Shaping a minibinder against RNA polymerase subunit sigma

Our target is RNA polymerase subunit sigma from Actinomycetes, or possibly one domain of it: MQRIVTLANAERAKAGCSPLRVNSRVQAAAQAHADDMAARNYYDHTSPDGSSAGDRMKRAGYRPGAWGENIHKSPKDPDTAMRDWMKSPGHRANILNCGYKDFGVGVNLSGNGPWWVQNFATKL

We start from this 91-residue minibinder: MPPLSPEAREELRRLAEKLEQDNREAILPGGRKSPAVKELVEDFRAKLEDGSVSVEDLQRLVARYRAKASPNDLFAKMAIEDLEKRLAKAA

A model of the two together, with the target as the first chain:
Amino acid sequence: MQRIVTLANAERAKAGCSPLRVNSRVQAAAQAHADDMAARNYYDHTSPDGSSAGDRMKRAGYRPGAWGENIHKSPKDPDTAMRDWMKSPGHRANILNCGYKDFGVGVNLSGNGPWWVQNFATKL
Amino acid sequence: MPPLSPEAREELRRLAEKLEQDNREAILPGGRKSPAVKELVEDFRAKLEDGSVSVEDLQRLVARYRAKASPNDLFAKMAIEDLEKRLAKAA
Repeated sequence: MQRIVTLANAERAKAGCSPLRVNSRVQAAAQAHADDMAARNYYDHTSPDGSSAGDRMKRAGYRPGAWGENIHKSPKDPDTAMRDWMKSPGHRANILNCGYKDFGVGVNLSGNGPWWVQNFATKL
Repeated sequence: MPPLSPEAREELRRLAEKLEQDNREAILPGGRKSPAVKELVEDFRAKLEDGSVSVEDLQRLVARYRAKASPNDLFAKMAIEDLEKRLAKAA
């Protein structure tokens, strides 16, 4: 978890962005999604109840203005997960979006995964 | 214009597939997927099915999307940059 925060902020520093700050409510939303994907064995930004990452952050008590989410499955370590995200323009676009301020990482190491979630946000 | 080598065609196909997967696995600001990336990938993959497609044909396609892409669509910007780099290598 901490390793993902360190690596994401290293990439943001290279791009001239301010570092993301871990927010406990954004973190709780990200972890809950990783756990839910593992428990119910689905791989999607949308929860089975139709909730988006923004909805999950609201449920956790965070009021998102702009928000984004990266998900990934199968990497066994955070360095591989980050490397894969940075090779992907869509995932990289979220990480390097200088407008985001708050961040949360969810990780579930269940045998049907591992499951990785990054939630990005700016307060409303 | 010479057709793409088999190796270049396969590399570009894999990149297009990765971009399509990215559009499923990354949610951009405001909770939206990039329609520009979706359209670009669809057109790019369709061009790759043409056995006579050249690097220049694909470069013209990508340039059209660069010209119309919103400056606020960071995913589209980065996807276009990645395609441009790969096409320059194949040229």

Every structure and binding effect here is computed from modelled interfaces, not measured.

Let's begin with the site. The binder's first and fourth helices meet a mostly helical stretch of the target, K87 to N97. A binder loop following the first helix reaches toward target H45, W67 and E69. This starting design is our first running best.

In trial 1, the change from L to R at position 74 decreases the binder's predicted affinity. Binder L74, in the fourth helix, rests against target A93 and N97. A long, charged side chain may suit that patch poorly, but the variant has no reliable pose to inspect. We keep leucine.

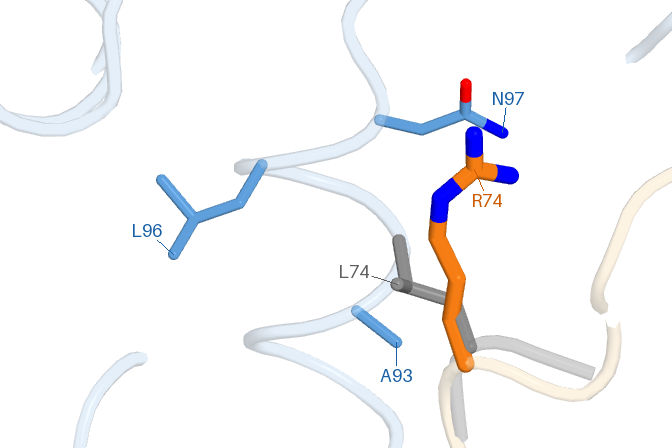
L to R at position 74 near target A93, L96 and N97, with the old side chain gray, the new one orange and target residues blue. Only one of the repeated predictions is pictured each time, with dashes for its possible hydrogen bonds; the text goes by what most predictions agree on, which may be fewer bonds.

In trial 2, R to P at position 24 and D to S at position 82 are predicted to render the binder far less potent. Binder R24 only grazes target H45, while D82 forms a salt bridge with target R92. Proline could distort the first helix, and serine cannot supply the charge. Without a dependable pose, both explanations are conjecture. We discard the pair.

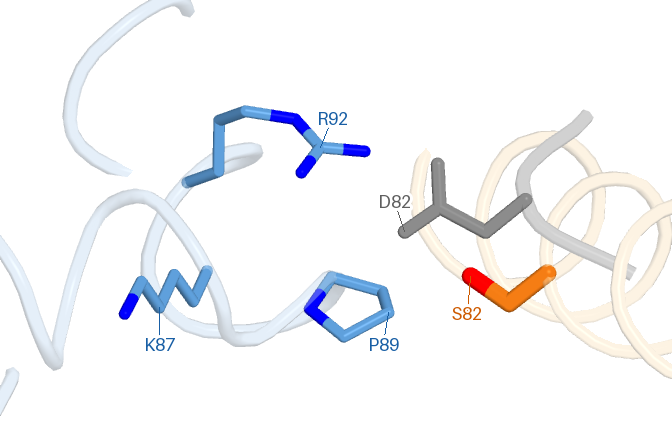
D to S at position 82, near target K87, P89 and R92.

With I to P at position 27 in place, the trial 3 binder far outperforms the running best in the prediction. In the loop, isoleucine lies against target H45 and W67, and its backbone hydrogen-bonds to target E69 and N94. Proline gives all that up and settles against target G90, while binder A79 loses its packing against target P89. Proline restricts the backbone, so it may hold the loop in a more favorable shape. We carry it forward.

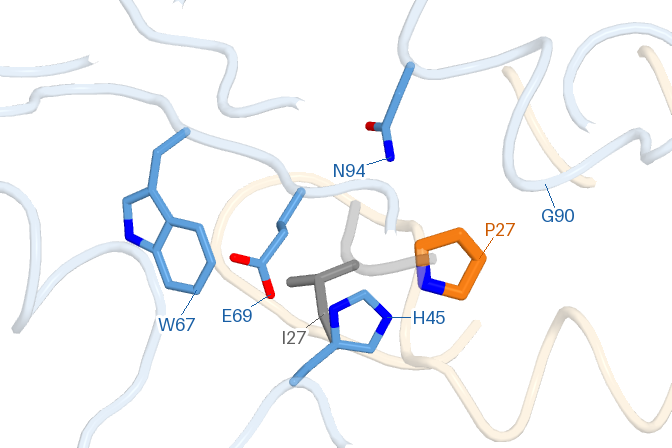
I to P at position 27, with target H45, W67, E69, G90 and N94.

Trial 4 assesses K to L at position 18 with M to F at position 78, and predicted binding is stronger than the running best's. In the first helix, binder residue 18 trades a hydrogen bond to the target K87 backbone for light contact with target K87, S88 and P89. In the fourth, F78 meets the same target residues as methionine: P89, R92, A93 and L96. A rigid ring may fill that largely nonpolar surface better, though we cannot divide the credit. Both substitutions stay.

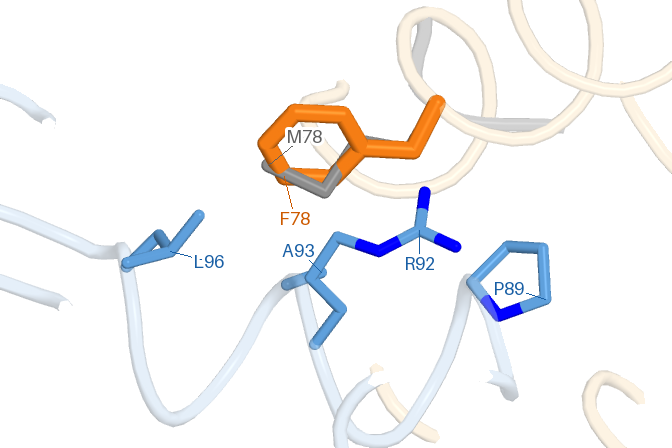
M to F at position 78, with target P89, R92, A93 and L96.

Against this running best, trial 5, L to N at position 18 with P to T at position 29, likely loses heavily on modelled binding. Binder N18 makes no lasting contact. In the loop, T29 gains packing against target A66 and a hydrogen bond to target Y100, but binder P27 leaves target G90. The new contacts may come at the expense of the loop's fit. We keep neither substitution.

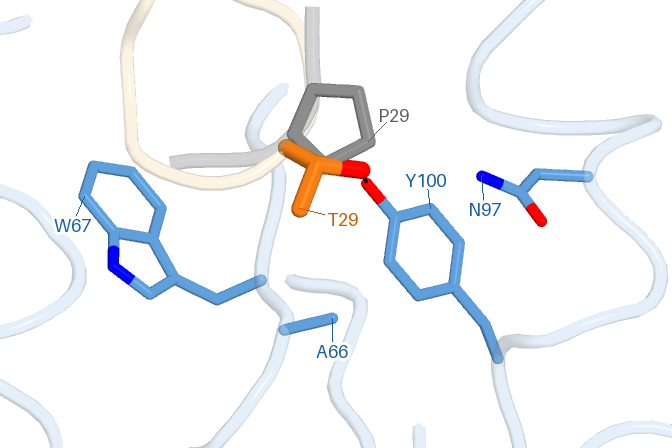
P to T at position 29, with target A66, W67, N97 and Y100.

Introduced in trial 6, F to M at position 78 and A to V at position 79 give a severely compromised predicted affinity. Methionine retains the ring's target neighbors, and valine presses on target P89, which alanine only brushes. Losing the ring may matter, as may putting a branched side chain in a snug helical position. The running best stands.

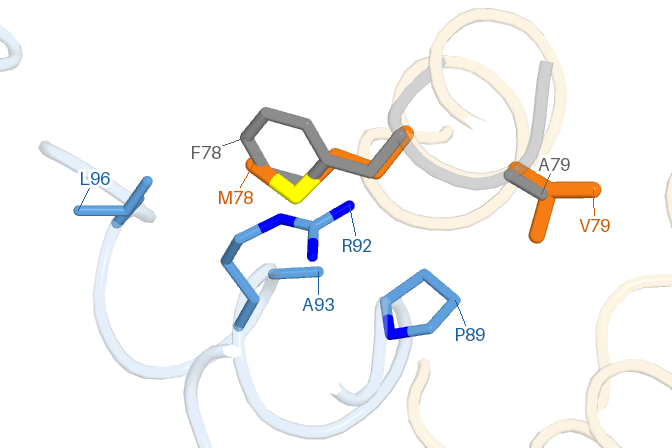
F to M at position 78 and A to V at position 79, with target P89, R92, A93 and L96.

In trial 7, P to I at position 29 and A to S at position 79 sharply decrease the computed affinity. Both positions touch the target only lightly, before and after. Yet the pose shifts, and hydrogen bonds disappear between binder D22 and the target G90 backbone, and between binder E25 and target H91. Perhaps P29 helps by bracing the binder's loop. We drop both substitutions.

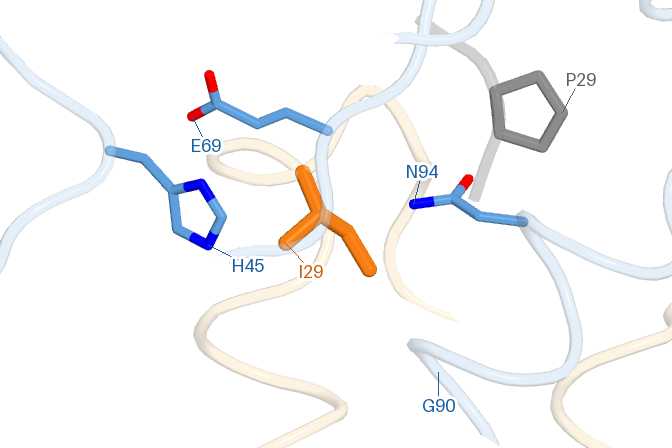
P to I at position 29, with the old binder laid onto the new pose, near target H45, E69, G90 and N94.

In trial 8, D to Q at position 22 and A to I at position 79 are expected to leave the binder far less potent. Binder D22, in the first helix, hydrogen-bonds to target S88 and the backbone of G90. Glutamine is longer and neutral, and isoleucine could crowd target P89, but no trustworthy pose emerges to check either idea. Neither is kept.

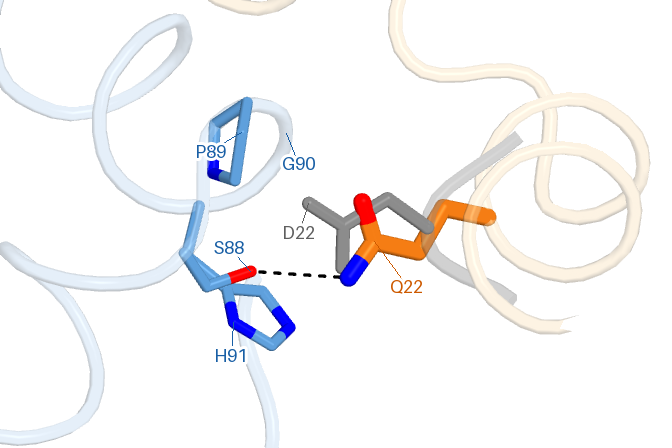
D to Q at position 22, with target S88, P89, G90 and H91.

With F to Y at position 78 and D to N at position 82, the trial 9 binder falls far below the running best in predicted binding. Tyrosine keeps the same target neighbors but brings a hydroxyl. Asparagine hydrogen-bonds to the target K87 backbone and gives up the salt bridge to target R92. The missing charge is a plausible cause, although the hydroxyl may contribute. We retain F78 and D82.

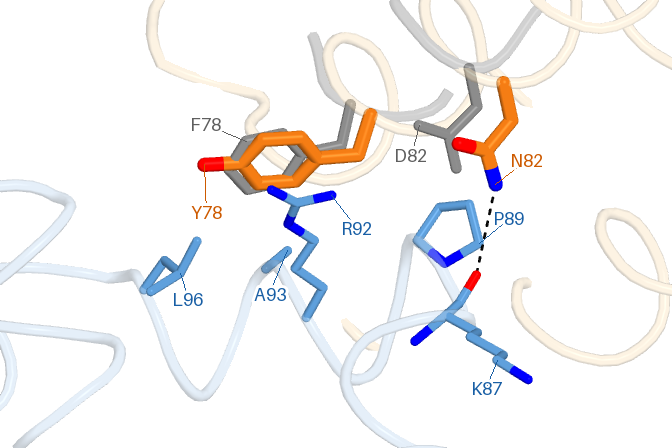
F to Y at position 78 and D to N at position 82, with target K87, P89, R92, A93 and L96.

Trial 10 assesses R to L at position 45, and computed binding is about on par with the running best's. Neither side chain, out on the binder's second helix, makes sustained contact with the target, which probably explains the tie. Arginine stays.

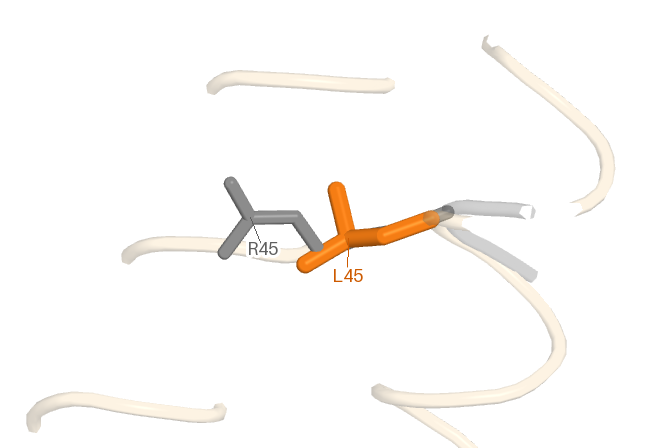
R to L at position 45, with no target residue close enough to draw.

In trial 11, D to Y at position 22 likely loses on predicted binding, by a wide margin. Tyrosine lies against target S88 and P89 but lacks aspartate's hydrogen bonds. Exposed backbone amides near the start of a helix welcome a short, negatively charged acceptor, and bulk appears to be no replacement. We keep aspartate.

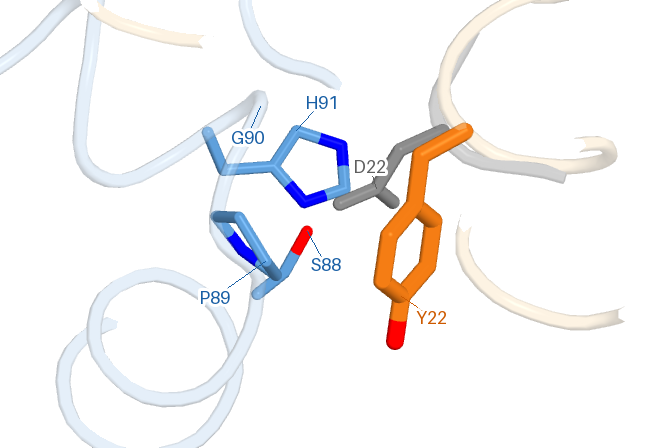
D to Y at position 22, with target S88, P89, G90 and H91.

Introduced in trial 12, D to E at position 82 gives a lower predicted affinity. Aspartate sits against target P89 and pairs with target R92, whereas glutamate merely skims both. The charge is the same, so the extra carbon probably spoils the geometry of the salt bridge. D82 remains.

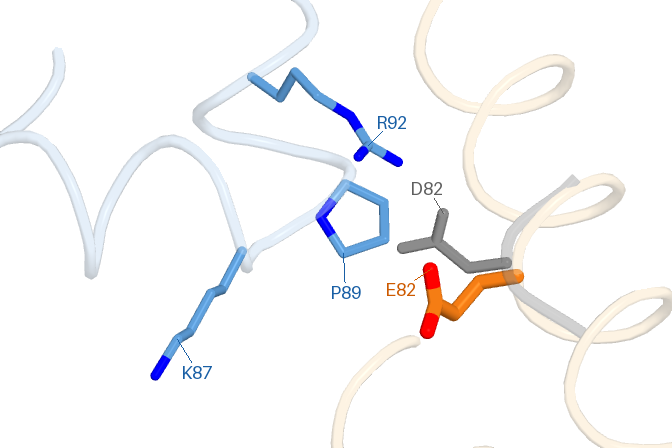
D to E at position 82, with target K87, P89 and R92.

In trial 13, L to I at position 19 and Q to R at position 21 increase the predicted affinity. Both lie in the first helix. Isoleucine touches target P89 less than leucine does, and position 21 has no persistent contact either way. However, binder L18 and A79 now nestle against target P89, so the benefit may be an indirect improvement in fit. This becomes the running best.

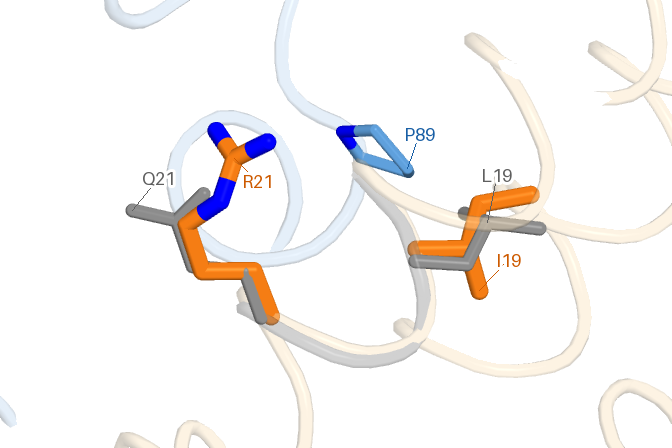
L to I at position 19 and Q to R at position 21, with target P89.

In trial 14, A to V at position 26 and L to V at position 28 are predicted to render the binder much less potent. Neither loop position holds a steady contact beforehand. Now V26 meets target H91, and V28 brushes target W67, N94 and Y100. Binder P27 moves from target G90 to H45, W67 and N94, and binder E25 loses its hydrogen bond and packing with target H45. That rearrangement seems costly, and we discard the pair.

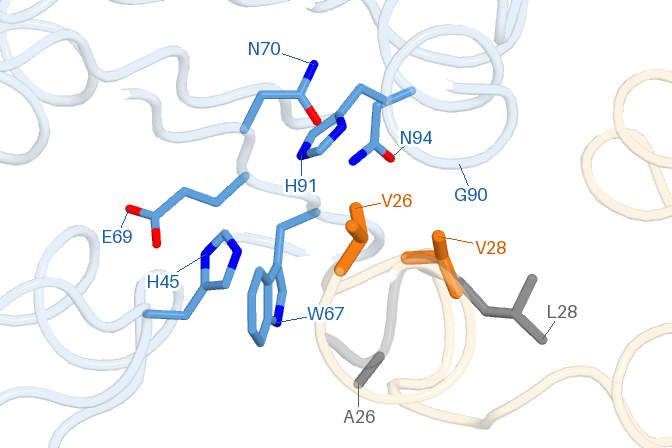
A to V at position 26 and L to V at position 28, with target residues including H45, W67, H91 and N94.

With D to G at position 22 and P to E at position 27, the trial 15 binder greatly underperforms the running best in the prediction. Glycine forfeits the hydrogen bonds to target S88 and G90. Binder E27 recovers backbone bonds like those of the original isoleucine, but sits near target E69, where like charges may repel. Binder L18 also loses its packing against target P89. Either substitution could be responsible, and neither stays.

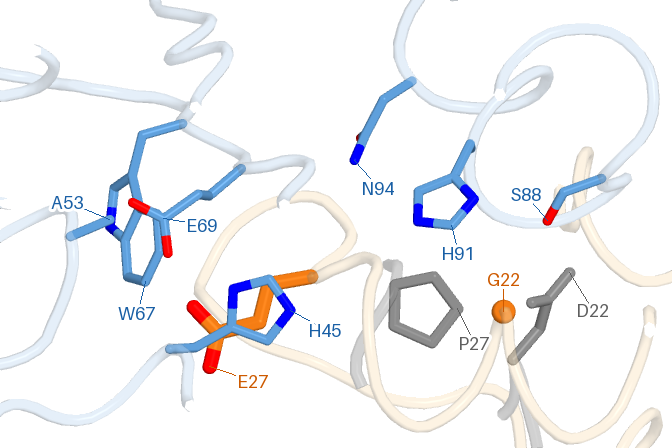
P to E at position 27 and D to G at position 22, with target residues including H45, E69, S88 and N94.

Trial 16 assesses A to V at position 26 with P to E at position 27, and predicted binding is far weaker than the running best's. Valine gains contact with target G90 and H91. Glutamate again pairs its backbone with target E69 while bringing like charges together. As in the previous two trials, binder E25 loses its side-chain hydrogen bond to target H45, suggesting that the added loop contacts displace a more useful arrangement. We keep neither.

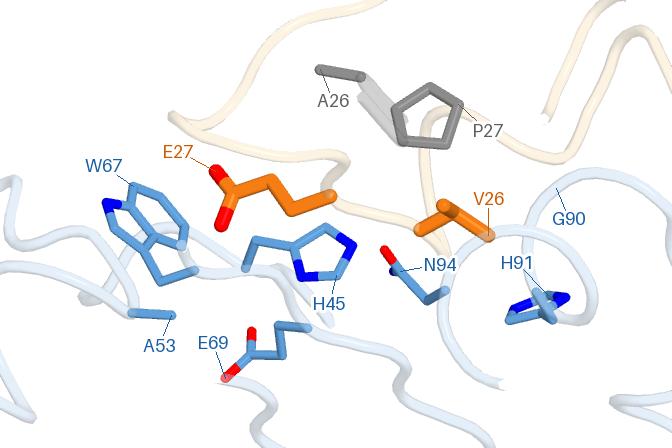
P to E at position 27 and A to V at position 26, with target residues including H45, E69, G90 and H91.

The overall best is therefore the trial 13 design, predicted to bind far better than the start. It carries K to L at position 18, L to I at 19, Q to R at 21, I to P at 27 and M to F at 78.

Here is its sequence: MPPLSPEAREELRRLAELIERDNREAPLPGGRKSPAVKELVEDFRAKLEDGSVSVEDLQRLVARYRAKASPNDLFAKFAIEDLEKRLAKAA

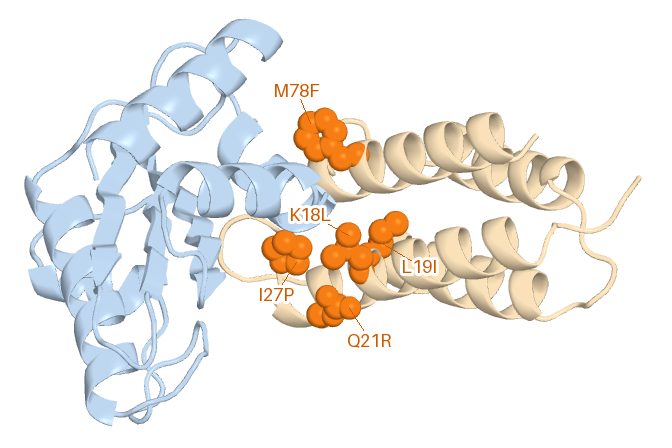
The whole final complex, with the target pale blue, the binder pale orange and side chains that differ from the start as orange spheres.

So what does this target want? The predictions favor nonpolar cover for its helix: binder L18, F75 and a small A79 around target P89, F78 across target P89, R92, A93 and L96, and L74 against target A93 and N97. They favor precisely placed acids, with binder D22 at target S88 and G90, E25 at target H45, and D82 at target R92. In the loop, they favor proline at 27 against target G90, with binder G30 pairing its backbone with target W67.

They disfavor arginine at binder position 74, tyrosine at 22 and even glutamate at 82. More tentatively, because these substitutions come in pairs, they argue against replacing binder P29 or A79, putting valine at 26, or placing an acid at 27 beside target E69, even when doing so adds contacts.